The target is a DUF3383 domain-containing protein from Burkholderiales, and the binder is a minibinder of 64 residues. All structures and all verdicts on binding here are computed, not measured, so whether any of these designs really binds is unknown.

Target sequence: MAAGEWIDVIRFRDWLAEQIKINVVSALVNASANGKVPFTDGGIAIVTTAMRKALDLGVARNGIAPEELDEDGRKIPSYTISAPLSANVPFNDKANRVLNDVSFTARLAGAIHAVTIRGNLTYSL

Starting binder sequence: DNHIEVPEVDMKEMNRQIDEKLKKLGVSGASGMRLLKMRVFLAKQLVKGKMSLIDKEELEKVLN

A model of the two together, with the target as the first chain:
Amino acid sequence: MAAGEWIDVIRFRDWLAEQIKINVVSALVNASANGKVPFTDGGIAIVTTAMRKALDLGVARNGIAPEELDEDGRKIPSYTISAPLSANVPFNDKANRVLNDVSFTARLAGAIHAVTIRGNLTYSL
Amino acid sequence: DNHIEVPEVDMKEMNRQIDEKLKKLGVSGASGMRLLKMRVFLAKQLVKGKMSLIDKEELEKVLN
Repeated sequence: MAAGEWIDVIRFRDWLAEQIKINVVSALVNASANGKVPFTDGGIAIVTTAMRKALDLGVARNGIAPEELDEDGRKIPSYTISAPLSANVPFNDKANRVLNDVSFTARLAGAIHAVTIRGNLTYSL
Repeated sequence: DNHIEVPEVDMKEMNRQIDEKLKKLGVSGASGMRLLKMRVFLAKQLVKGKMSLIDKEELEKVLN
């Protein structure tokens, strides 16, 4: 049992990372059918929407905890996604078509303690 | 311990590998939508580490 928790966490982490990659690359390939994905808030949203779909699947598969309420009735989200506004992306990053600072956190389901997975992702649009 | 790094996604390199694979397989006659389906399929296989297993027959099954 000593390795069981590690194996389960590692398996879920690897599965989630693969799902995020699959969804994002599929979305970007699809969106680029008629040209480059624009480096705009809409283009960034293609990435974050694809990430959300993968994280939602993680919730549906019981790897990520469902949304809950705290004692004050406030929502405790299953996951969060963060990405920069296009206006805040450095000029050099836009020129090289590199999107940095996309990240997420996710609460693992069934953990005795609150355990989160955090990921940082870099994309070329 | 609660922070796990998710690997980078480099779409420029992924698109380069997809283009190279399509060229090696000599896929012709693909329309815009059919080409898009093939590109999405190959992107998925690349992420899964299965790109080297895909031949022309497997790729054409995606079209049907």

What does this site ask of a binder? It offers two surfaces. One is a target strand, roughly I117 to S124, whose backbone can hydrogen-bond with another chain. The other is a set of target helices with a greasy face (I22, V25, L28, V29) interrupted by charged R13 and K21. In the starting model, the binder's first loop, residues 3 to 9, runs along the strand, while its two helices cover the greasy face. A binder must bury oily side chains without stranding charge or losing the backbone pairing. For each design below, try to answer before reading on.

### Design 1: D1N + E8P + V40I

In the binder's first loop, D1 has no steady contact and E8 packs against target T122. In helix 2, V40 packs against target V29. Explain whether the D1N + E8P + V40I variant is predicted to gain or lose affinity compared with the starting design.

Prediction: It gains affinity, and all three substitutions are carried forward. I40 now reaches S26 and N30 as well as V29, P8 keeps T122, and N1 only grazes T116. The backbones of N2 and V6 gain hydrogen bonds with those of T116 and N120. The larger I40 probably buries more oily surface, but the three changes cannot be separated.

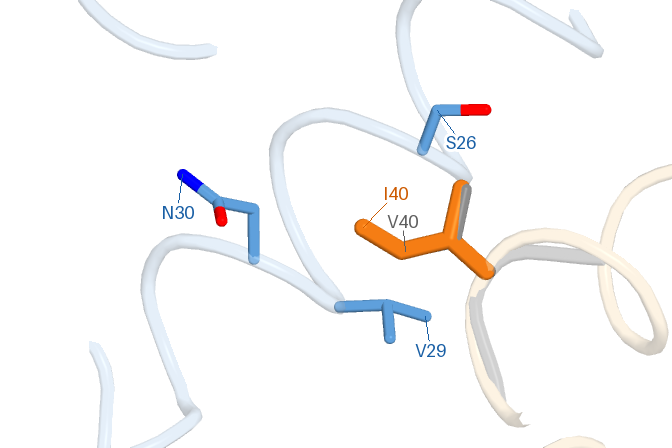
V40I in close-up, with the old side chain gray, the new one orange and target residues S26, V29 and N30 blue. Dashes in these pictures mark polar contacts in a single prediction; the text goes by what most predictions agree on, which may be fewer bonds.

### Design 2: L36F + I40M + K44H

These three binder residues line helix 2. L36 packs on target V29, N30 and A33; I40 on S26, V29 and N30; K44 on I22. If L36F + I40M + K44H were made, would you expect a stronger or weaker binder?

Prediction: Weaker, so the best design so far stands. F36 loses V29, M40 loses N30, and the N2 backbone bond with T116 disappears. H44 keeps I22 and adds a hydrogen bond to S26, which evidently does not compensate. The original aliphatic side chains probably suit this greasy patch better, though no single change can be blamed.

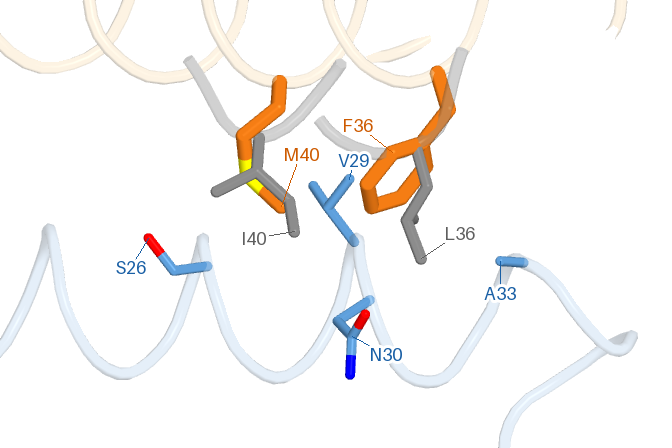
L36F and I40M in close-up, with target residues S26, V29, N30 and A33.

### Design 3: K44R

K44, in binder helix 2, packs on target I22. How would you characterise the predicted impact of K44R, made alone, on the bound state?

Prediction: The bound state is destabilised, and K44 stays. Yet R44 still packs on I22 and even gains a hydrogen bond to S26. The contacts do not explain the loss.

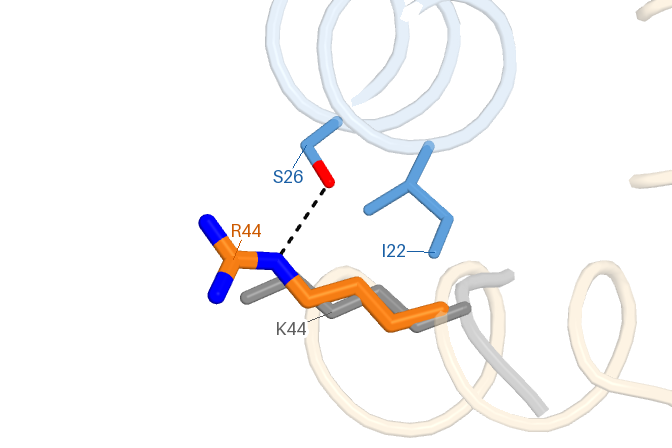
K44R in close-up, with target residues I22 and S26.

### Design 4: N1Q + V9E + I40Q

N1 only grazes target T116. V9, at the end of the binder's first loop, packs on K21, V25 and Y123, and its backbone bonds with those of T122 and S124. I40 packs on S26, V29 and N30. Does N1Q + V9E + I40Q reduce the binder's predicted affinity for the target?

Prediction: Yes, it reduces it greatly, and the substitutions are dropped. The model no longer settles on a reliable bound arrangement, so no new contacts can be read. A likely reason is that E9 and Q40 bring charge and polarity to spots where oily side chains were buried.

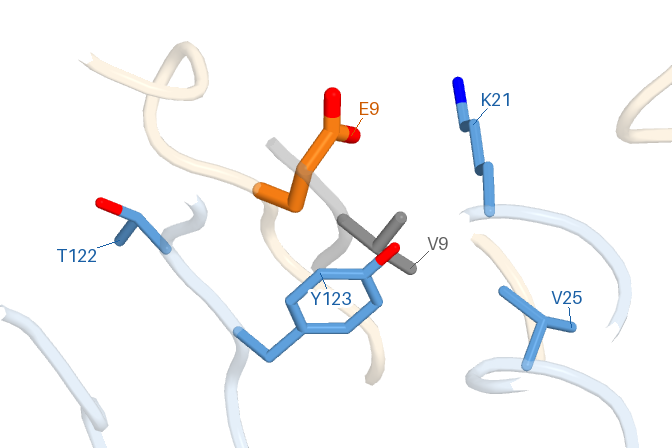
V9E laid onto the earlier design's pose, with target residues K21, V25, T122 and Y123.

### Design 5: V6M + V9I + L46I

V6 packs on target A17 and L121 and shares a backbone hydrogen bond with N120. V9 has the contacts described in design 4. L46, in helix 2, has no steady contact. A colleague thinks the V6M + V9I + L46I variant should bind more poorly than the best design so far. Is that right?

Prediction: No, it is expected to bind more strongly, and it becomes the new best. I9 keeps its contacts and backbone bonds and adds V24 and L121. M6 holds A17 and reaches I20, but gives up L121 and the N120 bond. I46 still touches nothing steadily. The extra bulk of I9 in a greasy pocket is a plausible cause, though the changes came together.

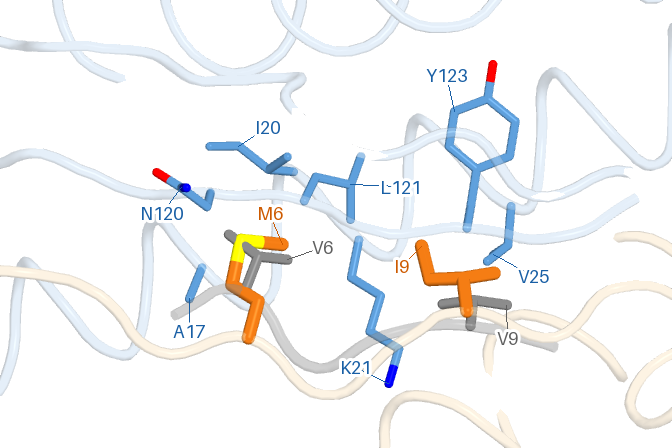
V6M and V9I in close-up, with target residues A17, I20, K21, V25, N120, L121 and Y123.

### Design 6: I9Y + L36Y + K44Y

I9 packs on target K21, V24, V25, L121 and Y123, L36 on V29, N30 and A33, and K44 on I22. Explain whether placing tyrosine at all three is predicted to gain or lose affinity.

Prediction: It loses a great deal of affinity, and the best design so far is kept. No trustworthy bound pose emerges. Tyrosine is bulky and carries a polar hydroxyl, so it probably fits poorly where compact aliphatic groups sat, but the three sites cannot be told apart.

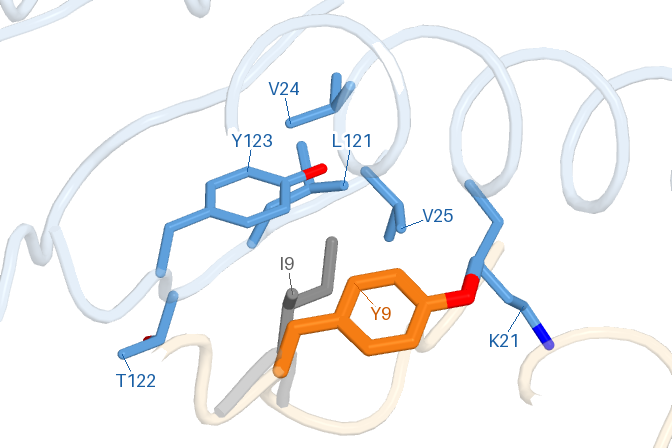
I9Y in close-up, with target residues K21, V24, V25, L121, T122 and Y123.

### Design 7: K44R

This is the substitution of design 3, now on a background with M6, I9 and I46. K44 again packs on target I22. If K44R were made here, would you expect a stronger or weaker binder?

Prediction: Weaker, so K44 stays. R44 again packs on I22 and hydrogen-bonds to S26, while I9 loses V24. That small loss hardly accounts for the result, but lysine is now favored over arginine on two backgrounds.

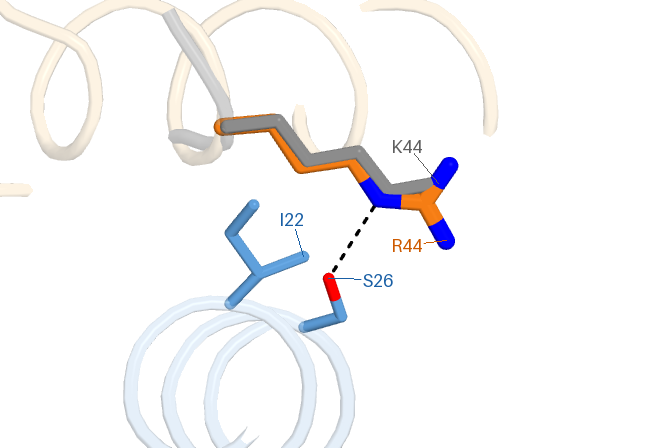
K44R on the updated background, with target residues I22 and S26.

### Design 8: I4M + I9R + L36E

I4, in the first loop, packs on target R13, A17, F104 and I117, with a backbone bond to R118. I9 and L36 have the contacts listed in design 6. How would you characterise the predicted impact of I4M + I9R + L36E on the bound state?

Prediction: The bound state is severely destabilised, and nothing is carried forward. The model gives no dependable pose. R9 would bring positive charge close to target K21, and E36 would bring negative charge to a largely oily patch; either could be responsible.

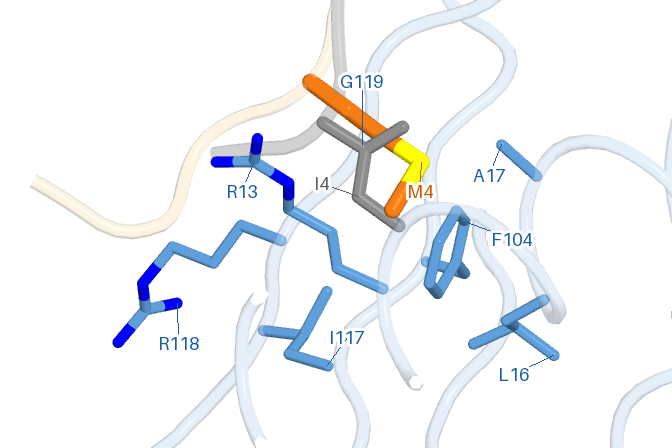
I4M in close-up, with target residues R13, L16, A17, F104, I117, R118 and G119.

### Design 9: I4V + M11Y + L36S

I4 and L36 are as in design 8. M11, in helix 1, packs on target L28, V29 and L125, with a backbone bond to S124. Does I4V + M11Y + L36S reduce the binder's predicted affinity?

Prediction: Yes, by a large margin, and the best design so far remains. The whole pose shifts. V4 keeps only R13 and A17, S36 just grazes N30, and Y11 moves to L28, S32 and V37, its side chain bonding to the V37 backbone. I9 loses K21 and its T122 bond, and N2 loses a backbone bond with R118. New contacts from N15 to S32 and I18 to V29 do not make up for this. Smaller V4 and S36 probably bury less, but Y11 may contribute too.

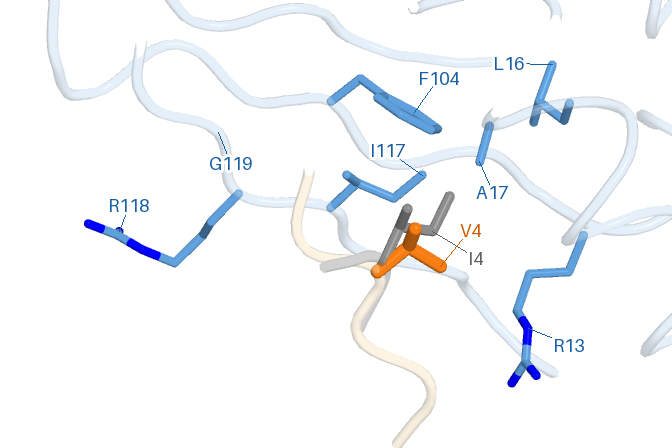
I4V in close-up, with target residues R13, L16, A17, F104, I117, R118 and G119.

### Design 10: N2Y + M11Y + I40V

N2 shares a backbone hydrogen bond with target R118. M11 has the contacts given in design 9, and I40 packs on S26, V29 and N30. A colleague thinks N2Y + M11Y + I40V should bind more poorly than the best design so far. Do you agree?

Prediction: Yes, your colleague is right, and the predicted drop is large. The pose shifts again, and the design is set aside. Y2 packs on target V9, Y11 again sits by L28, S32 and V37, and V40 loses V29. I4 and I9 lose backbone bonds with R118 and T122. The bulk of Y11 may push the binder out of register, since a shift also accompanied it in design 9.

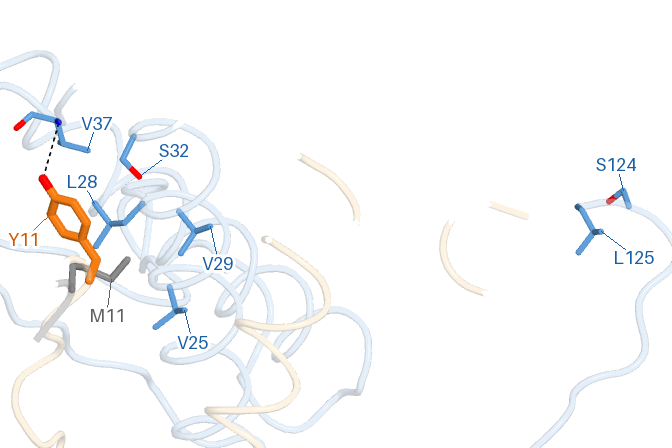
M11Y in close-up, with target residues V25, L28, V29, S32, V37, S124 and L125.

### Design 11: H3Q + M6A + M11I

H3 grazes target R13, R118, G119 and N120. M6 packs on A17 and I20, and M11 is as in design 9. Explain whether H3Q + M6A + M11I is predicted to gain or lose affinity.

Prediction: It loses affinity, so none of the three is kept. A6 merely brushes K21 and L121, Q3 touches less, and I11 packs on V25 and L28 but loses V29, L125 and the S124 backbone bond. N15 gains a hydrogen bond to S32. Alanine is probably too small to replace M6, though I11 may share the blame.

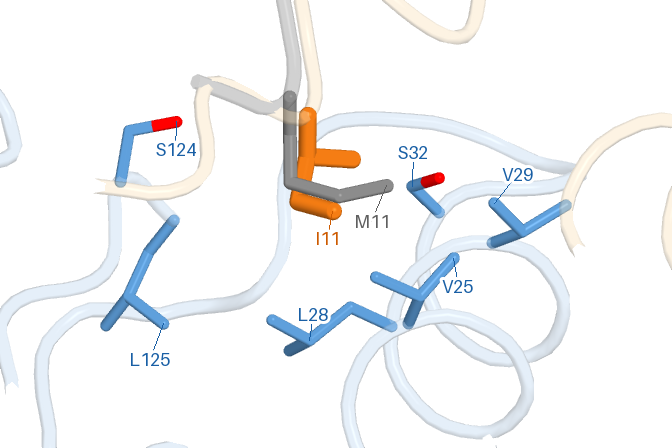
M11I in close-up, with target residues V25, L28, V29, S32, S124 and L125.

### Design 12: G29S

G29 lies in a binder loop and has no steady contact with the target. If G29S were made alone, would you expect a stronger or weaker binder?

Prediction: Stronger, and S29 is carried forward. It still touches nothing on the target, so the contacts do not explain the gain. Serine is less flexible than glycine, so a steadier loop is one possibility.

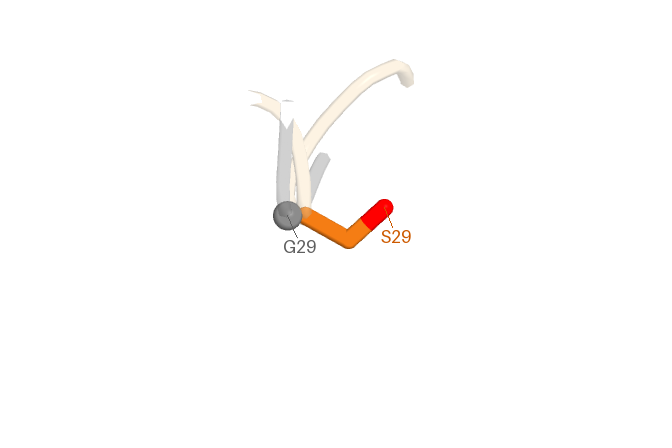
G29S in close-up, with no target residue close enough to be drawn.

### Design 13: N2I + M6D + M11Y

N2 packs on target I117 and keeps its backbone bond with R118. M6 packs on A17 and I20. M11 packs on V25, L28 and L125, with its backbone bond to S124. How would you characterise the predicted impact of N2I + M6D + M11Y on the bound state?

Prediction: The bound state is strongly destabilised, and the best design so far stands. No reliable pose results. D6 would place a negative charge against oily A17 and I20, a likely problem, but the three changes are not separable.

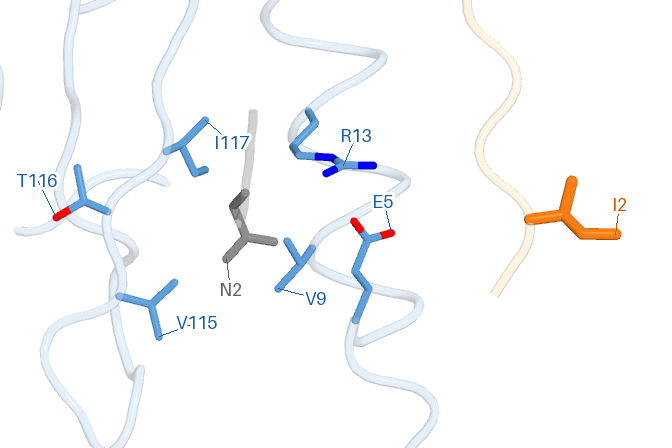
N2I laid onto the earlier design's pose, with target residues E5, V9, R13, V115, T116 and I117.

### Design 14: K48Y

K48, near the end of helix 2, packs on target I22. Does K48Y, made alone, reduce the binder's predicted affinity?

Prediction: Yes, it reduces it greatly, and K48 is retained. Y48 actually touches more, packing on E18 and I22. Elsewhere, I9 loses L121 and M11 loses L125, while M6 gains L121. Losing lysine's positive charge beside acidic E18 may be part of the cost.

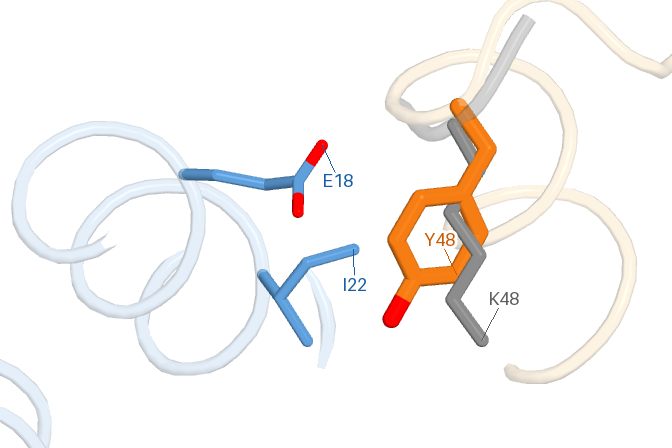
K48Y in close-up, with target residues E18 and I22.

### Design 15: V47Y

V47, in helix 2, packs on target K21, I22 and V25. A colleague thinks V47Y alone should bind more poorly than the best design so far. Is that so?

Prediction: Yes, your colleague is right, and V47 stays. Y47 keeps K21 but loses I22 and V25. H3 gains R118, and M6 gains F104 and N120, without rescuing the design. A compact aliphatic group probably suits this oily spot better than a large, partly polar ring.

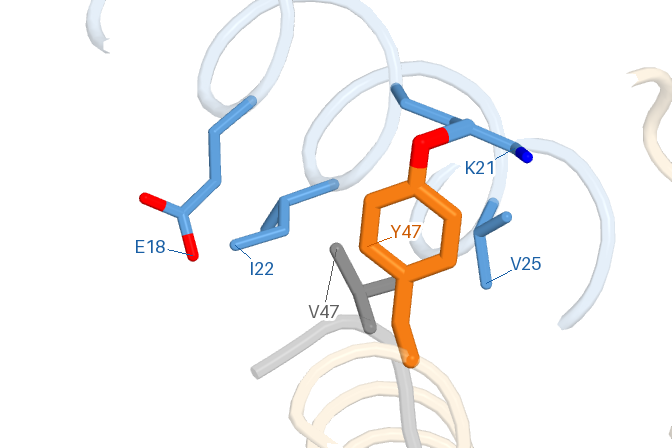
V47Y in close-up, with target residues E18, K21, I22 and V25.

### Design 16: I4V + I9L + A43S

I4 packs on target R13 and bonds through its backbone with R118. I9 has the contacts listed in design 6, plus backbone bonds with T122 and S124. A43, in helix 2, grazes V25 and V29. Explain whether I4V + I9L + A43S is predicted to gain or lose affinity.

Prediction: It loses much affinity, and the substitutions are rejected. L9 keeps its backbone bonds but loses K21 and L121. V4 holds R13 and gains a backbone bond with N120, S43 packs on V25, and M6 gains K21 and L121. M11 loses L125 and its S124 backbone bond. Leucine's different shape may fit the I9 pocket less well, but the changes came together.

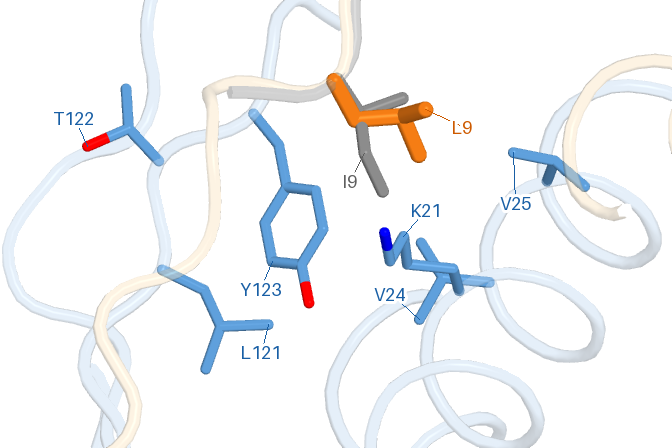
I9L in close-up, with target residues K21, V24, V25, L121, T122 and Y123.

### The best design overall

Design 12 is the best of the series, and it is predicted to bind far more strongly than the starting design. It carries D1N, V6M, E8P, V9I, G29S, V40I and L46I.

Final binder sequence: NNHIEMPPIDMKEMNRQIDEKLKKLGVSSASGMRLLKMRIFLAKQIVKGKMSLIDKEELEKVLN

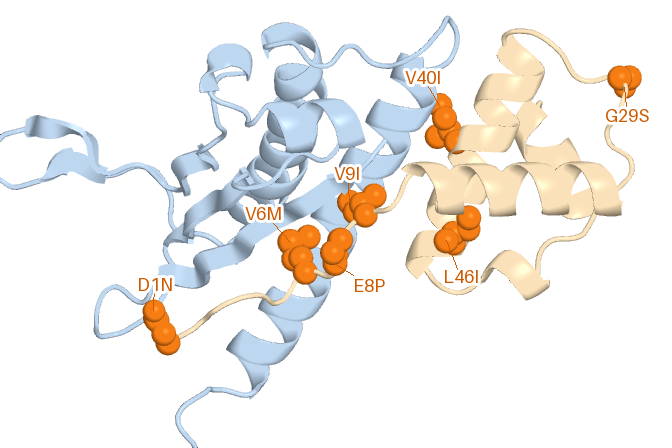
The whole final complex, with the target pale blue, the binder pale orange, and side chains that differ from the start shown as orange spheres.

### What does this target want from a binder?

The predictions favor a first loop that pairs its backbone with the target strand, through N2, I4 and I9, while burying oily side chains. At position 9, isoleucine is favored: it arrived in an improved combination, and glutamate, arginine, tyrosine and leucine all appeared in much weaker ones. Isoleucine at 4 and methionine at 6 also look worth keeping, though their replacements were never tested alone.

On the helices, the predictions favor M11, L36 and I40 against the greasy patch from V25 to A33. Every replacement tried there came in a losing combination, including tyrosine at 11 three times, so the pattern is suggestive rather than proven.

The clearest evidence comes from single substitutions. Keep lysine at 44 rather than arginine, valine at 47 rather than tyrosine, and lysine at 48 rather than tyrosine. Serine at 29 helps without touching the target. Avoid charge in the oily pockets and bulky rings in place of compact side chains. Nor should you trust added contacts by themselves: K44R and K48Y both gain some, yet both are predicted to bind less well.